Student: The target is LptA, a periplasmic lipopolysaccharide transport protein from Gammaproteobacteria, and the starting design is a 92-residue minibinder.

Target: MAWALPEDRDLPVDIVSDTGEYFQEEGYGIYTGNVVLTQGTLEIKADKATFYLKEGALDYVVAESLQKGKLIKIKYLPNHDDPWVFGEGKTLHYYPNKELLTLLTNAEVIQANDVVKAEQIDYRLDTKKVTASRSKKEQIKITIQTGKGAK

Starting design: NDNKYTLLVRIHINKNRLSLQFSSRDKEGRLRTIFYQLELKDDGKLSKKERRRRLREMAREHLELLKKNFKKEHGVDPKVLVEITEDDDDDD

How does the binder sit?

Tutor: Its third strand runs along a target strand, with binder L31, T33 and F35 making backbone hydrogen bonds to target S17, I15 and V13. Binder F35 also reaches a hydrophobic patch formed by target V13, I15, F51, L53 and L58. The binder's R30, R32 and R17 make salt bridges to the target's D18, D14 and E55, respectively. All these structures are models, and every binding outcome is predicted from them, not measured.

Student: With that as the baseline, what do the binder mutations R10A, Y36F and E50D do?

Tutor: They are predicted to be neutral, so the baseline stays. Alanine at 10, on the first strand, loses target Y22, which binder Q21 now touches. F36 still meets target P12, suggesting that contact needs no hydroxyl. Position 50, on the helix, has no lasting target contact.

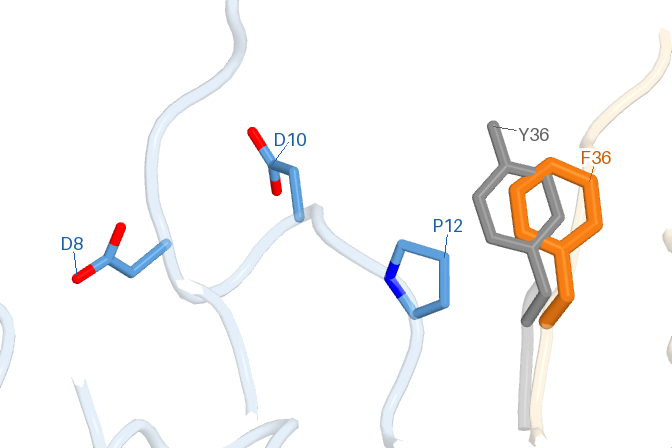
Y36F near target D8, D10 and P12, with the old side chain gray, the new one orange and target residues blue. These views use one predicted model apiece and draw its polar contacts as dashes; the description keeps to bonds found in a majority of the models.

Student: What about R17N, R30F and L40A?

Tutor: Computed binding goes down sharply. N17 loses the salt bridge to target E55. F30 lies against target S17 and D18 but cannot supply arginine's salt bridge or its hydrogen bonds to the target backbone. Loop position 40 is off the interface, so the lost polar contacts are the likelier cause.

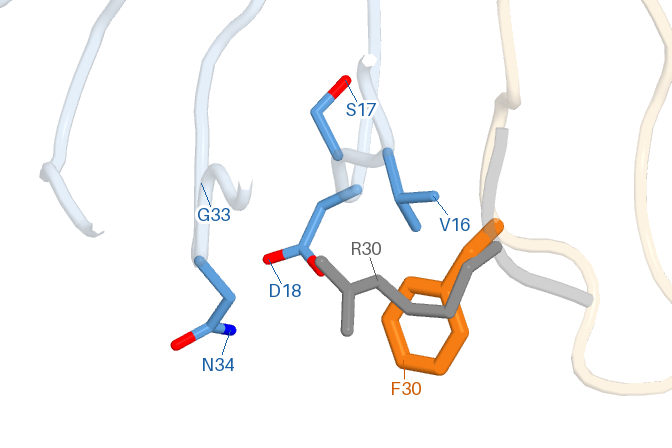
R30F beside target V16, S17, D18, G33 and N34.

Student: And R17K, T33R and L40M?

Tutor: This candidate is predicted to bind about as well as the baseline. R33 keeps the hydrogen bonds to target I15 and Y31 and extends to target Y22 and F51, while M40 makes no contact. K17 loses the bridge to target E55, so that bridge may be dispensable, or its loss offset.

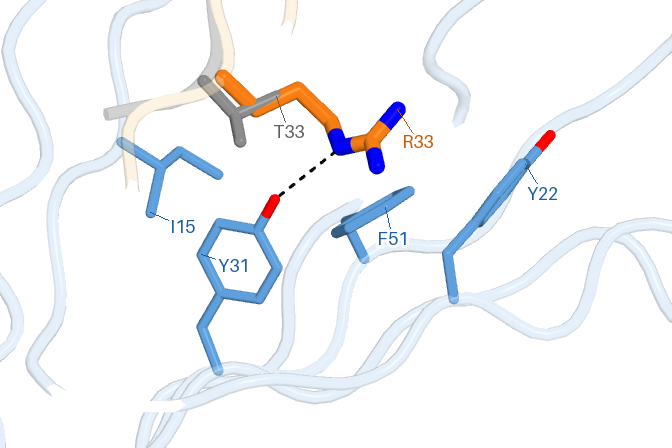
T33R among target I15, Y22, Y31 and F51.

Student: How do N14S and L38M fare?

Tutor: They are predicted to diminish binding. S14 gives up a marginal contact with target E55, and M38 finds no steady partner. Binder D87 now lies near target E55, and repulsion between the two acids may contribute.

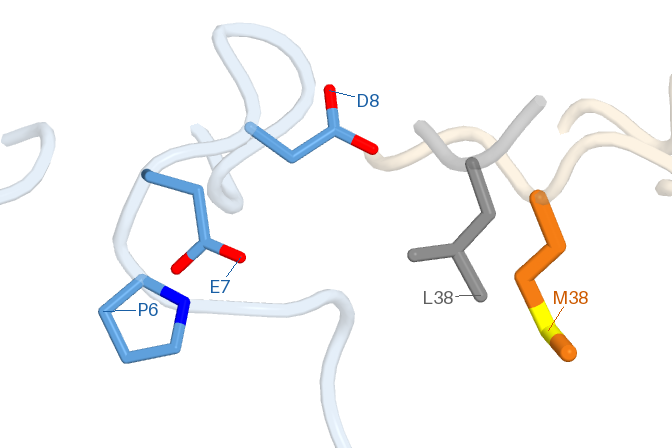
L38M near target P6, E7 and D8.

Student: What happens with K4L, R17V and R54L?

Tutor: They are predicted to be strongly deleterious, and the binder can no longer be placed reliably. Three positive side chains become hydrophobic, though only R17 had a steady partner, target E55. Without a trustworthy pose, the cause remains open.

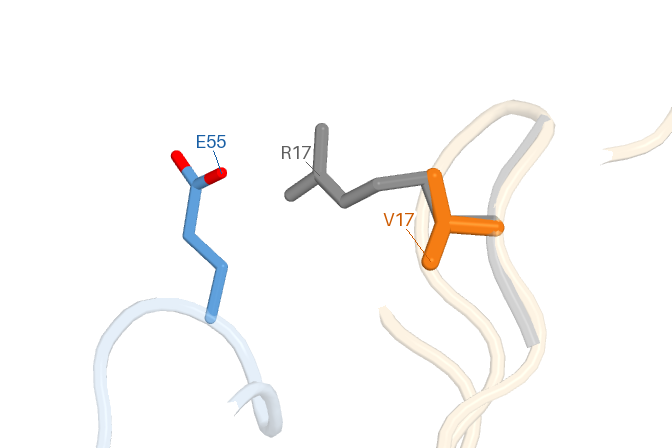
R17V near target E55, with the variant laid onto the baseline's pose.

Student: What about L31I with R54F?

Tutor: Computed binding is essentially unchanged. I31 keeps the backbone pairing with target S17 and the contact with target Y31, trading target G20 for T19. Either aliphatic side chain seems to fit. On the helix, F54 reaches target P6 without evident benefit.

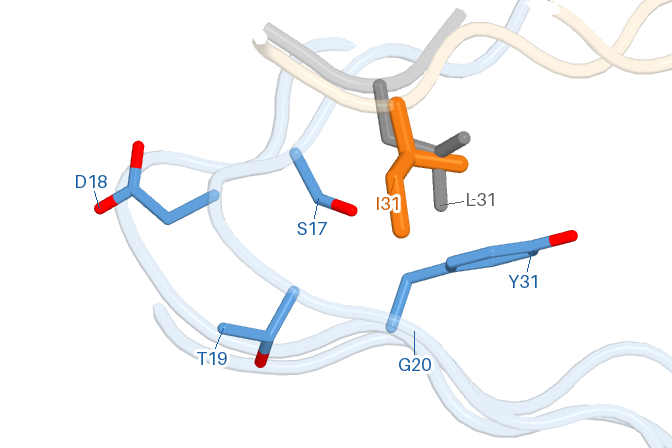
L31I beside target S17, D18, T19, G20 and Y31.

Student: And R32F with F35M?

Tutor: That candidate is predicted to bind more weakly. F32 still touches target D14 and V16 but has no charge for the salt bridge. M35 keeps its backbone pairing while losing target L53 and L58, and binder T33 loses its hydrogen bond to target Y31. Either mutation could be responsible.

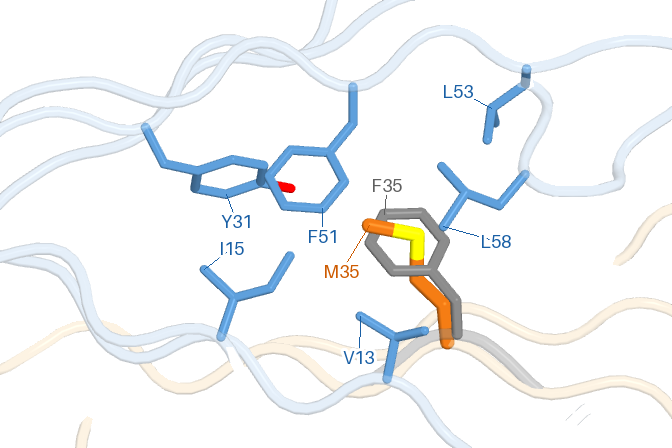
F35M among target V13, I15, Y31, F51, L53 and L58.

Student: What do I34N, L38M and E83D do?

Tutor: Together they are predicted to be neutral. The new asparagine hydrogen-bonds to target D14, M38 meets target E7, and D83, on the fourth strand, hydrogen-bonds to target Q24. The new polar bonds may only repay the cost of displacing water.

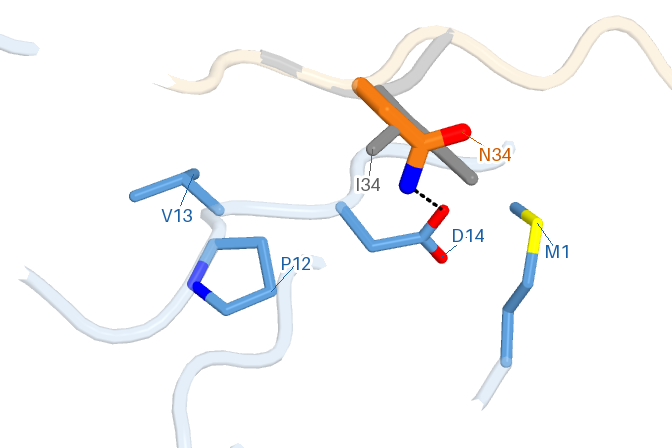
I34N near target M1, P12, V13 and D14.

Student: How about R32Y and E50Y?

Tutor: They are predicted to diminish binding greatly. Y32 retains target V16 but loses target D14 altogether. Since position 50 still makes no contact, replacing a positive side chain with a ring beside that acid is the likelier explanation.

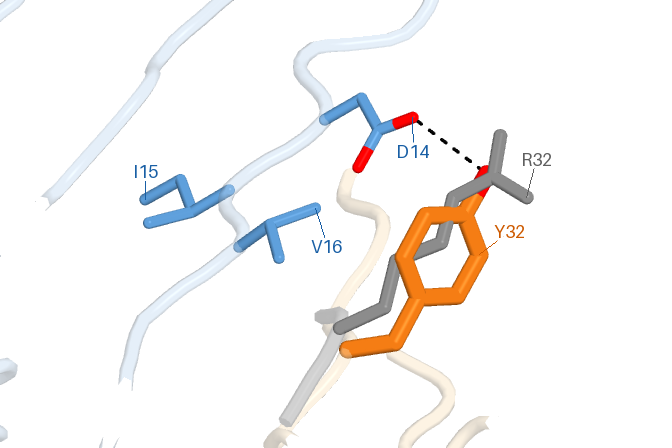
R32Y beside target D14, I15 and V16.

Student: What follows from I34V, F35P and E50H?

Tutor: Computed binding falls steeply, and no dependable arrangement of the complex emerges. Proline lacks the amide hydrogen used in strand pairing, so it plausibly breaks the link to target V13, although the other mutations cannot be cleared.

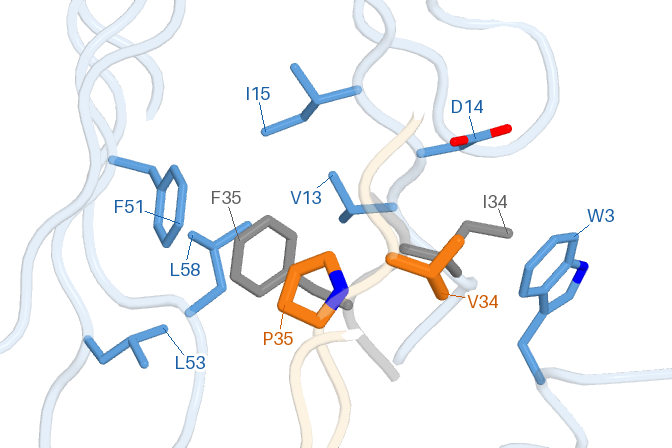
F35P and I34V with target W3, V13, D14, I15, F51, L53 and L58.

Student: And L31G, I34M and L46H?

Tutor: These are predicted to be deleterious. G31 still pairs with target S17 but has no side chain to rest against target G20 and Y31, and its flexibility may loosen the strand. M34 adds target P12, and loop residue H46 reaches target M1 and W3, apparently without compensating.

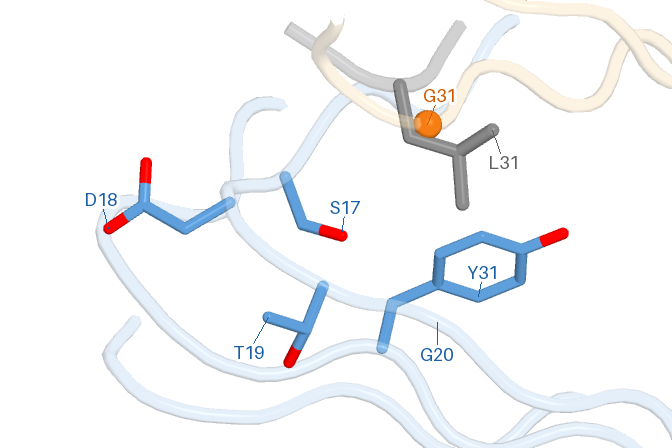
L31G beside target S17, D18, T19, G20 and Y31.

Student: What about R32F with E39R and K41Y?

Tutor: The candidate is predicted to bind much more weakly. F32 keeps only target V16, R39 just grazes target D10, and Y41 loses faint contacts with target W3, A4 and E7. Every candidate with a ring at 32 has lost both the bridge to target D14 and computed binding, though always alongside other mutations.

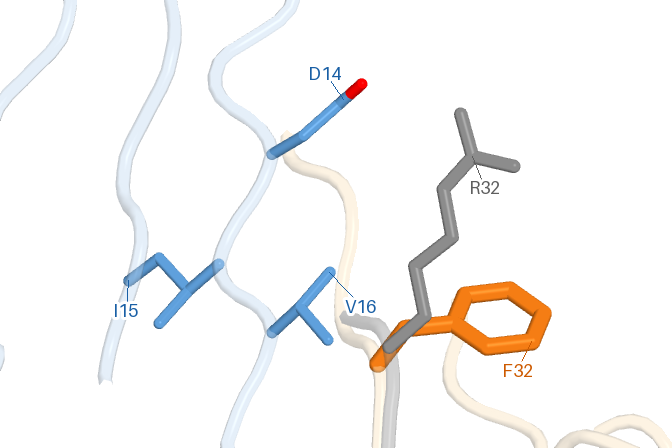
R32F beside target D14, I15 and V16.

Student: How do R30Y, T33L and Y36F turn out?

Tutor: Computed binding goes far down. Y30 stays against the target strand but loses the bridge to target D18 and arginine's hydrogen bonds. L33 exchanges the hydrogen bond to target Y31 for hydrophobic contact with target I15 and F51, while F36 adds target W3. As with R30F, a ring seems a poor substitute for that polar network.

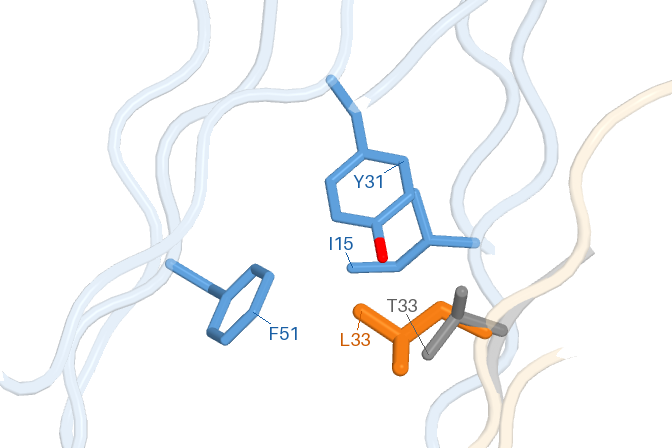
T33L among target I15, Y31 and F51.

Student: And R10V with F35V?

Tutor: They are predicted to be neutral. V10 still touches target Y22. V35 keeps the backbone bond to target V13 but leaves the hydrophobic patch, while binder T33 and Q37 gain contacts with target I15 and L58, respectively. Those may compensate, or the backbone at 35 may matter more than the ring.

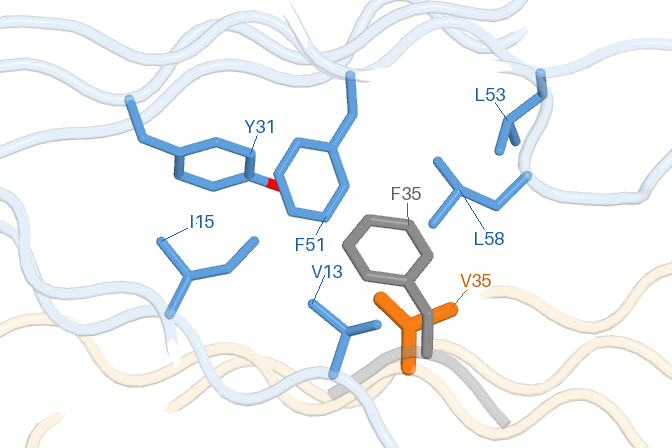
F35V among target V13, I15, Y31, F51, L53 and L58.

Student: What do D26N and I34T do?

Tutor: They are predicted to boost binding, and this candidate becomes the baseline. T34 adds a hydrogen bond to target D14 while keeping the branched shape that suits a strand, which the earlier asparagine lacked. N26 still only brushes target V16, but removing a negative charge may help near this acidic target strand. Binder R30 also gains contacts with target G33 and N34. Neither mutation can be credited alone.

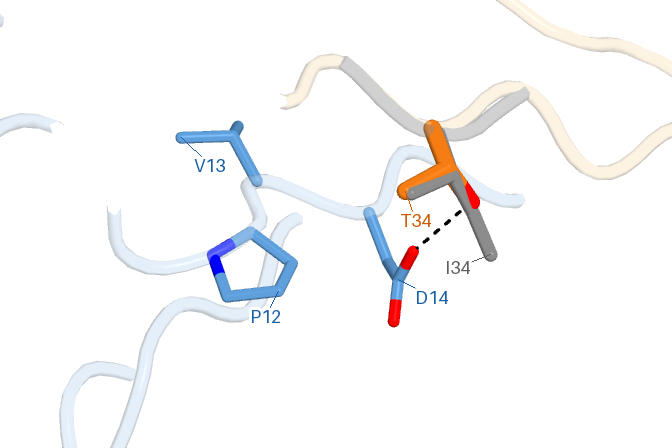
I34T beside target P12, V13 and D14.

Student: From that baseline, what about T34I, Q37K and E83K?

Tutor: Computed binding holds level, so none is kept. I34 loses the hydrogen bond to target D14, position 37 switches its hydrogen bond from target D10 to N97, and K83 still bonds to target Q24. Either threonine's bond is not decisive or the other changes offset its loss.

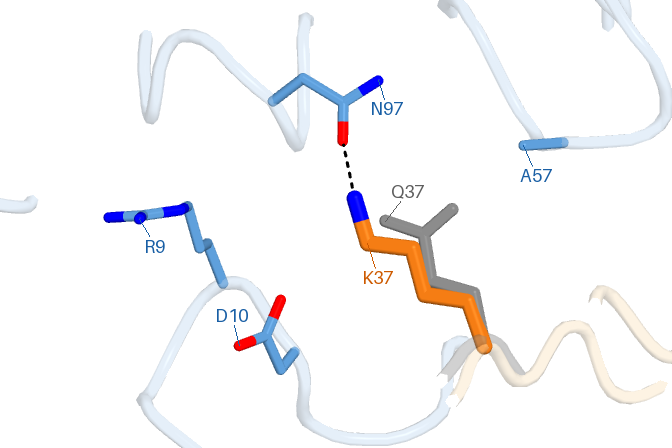
Q37K near target R9, D10, A57 and N97.

Student: And R10F, Q21M and Q37T?

Tutor: This combination is predicted to be beneficial and is carried forward. F10 lies against target Y22 and Q24, and M21, on the second strand, turns fleeting contacts with target Y22 and F51 into steady ones. Hydrophobic side chains plausibly suit that aromatic surface, though no mutation is isolated. T37 loses the hydrogen bond to target D10, while binder N14 gains one to target E55.

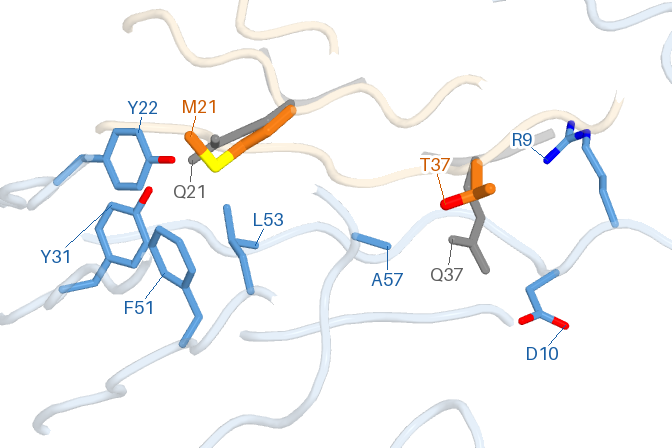
Q21M and Q37T with target R9, D10, Y22, Y31, F51, L53 and A57.

Student: Which design is best overall?

Tutor: The one carrying R10F, Q21M, D26N, I34T and Q37T. It is predicted to bind far more tightly than the start, with a confidently modeled interface.

Final design: NDNKYTLLVFIHINKNRLSLMFSSRNKEGRLRTTFYTLELKDDGKLSKKERRRRLREMAREHLELLKKNFKKEHGVDPKVLVEITEDDDDDD

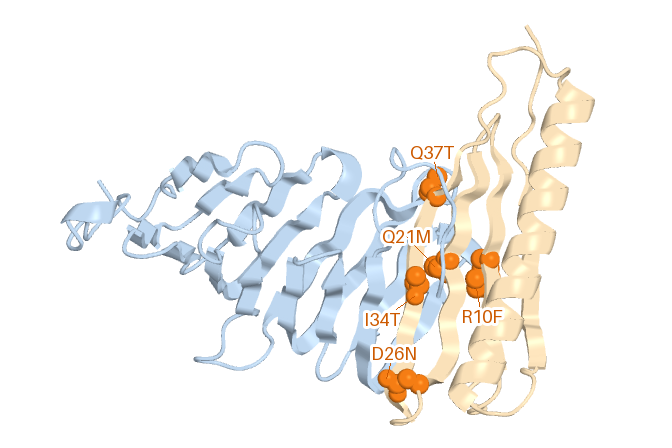
The final complex, with the target pale blue, the binder pale orange and side chains that differ from the start as orange spheres.

Student: So what does this target want from a binder?

Tutor: The predictions favor an intact strand pairing through binder positions 31, 33 and 35. They favor leucine or isoleucine at 31, a side chain at 33 that can hydrogen-bond to target Y31, and phenylalanine at 35, though valine is tolerated in one combination. Arginine is preferred at 30, facing target D18, and at 32, although its bridge to target D14 is not a steady feature of the final model.

The predicted gains come in groups: threonine at 34 with asparagine at 26, and hydrophobic residues at 10 and 21, covering target Y22 and F51, with threonine at 37. The predictions argue against rings at 30 or 32, glycine at 31, proline at 35 and, more tentatively, uncharged residues at 17.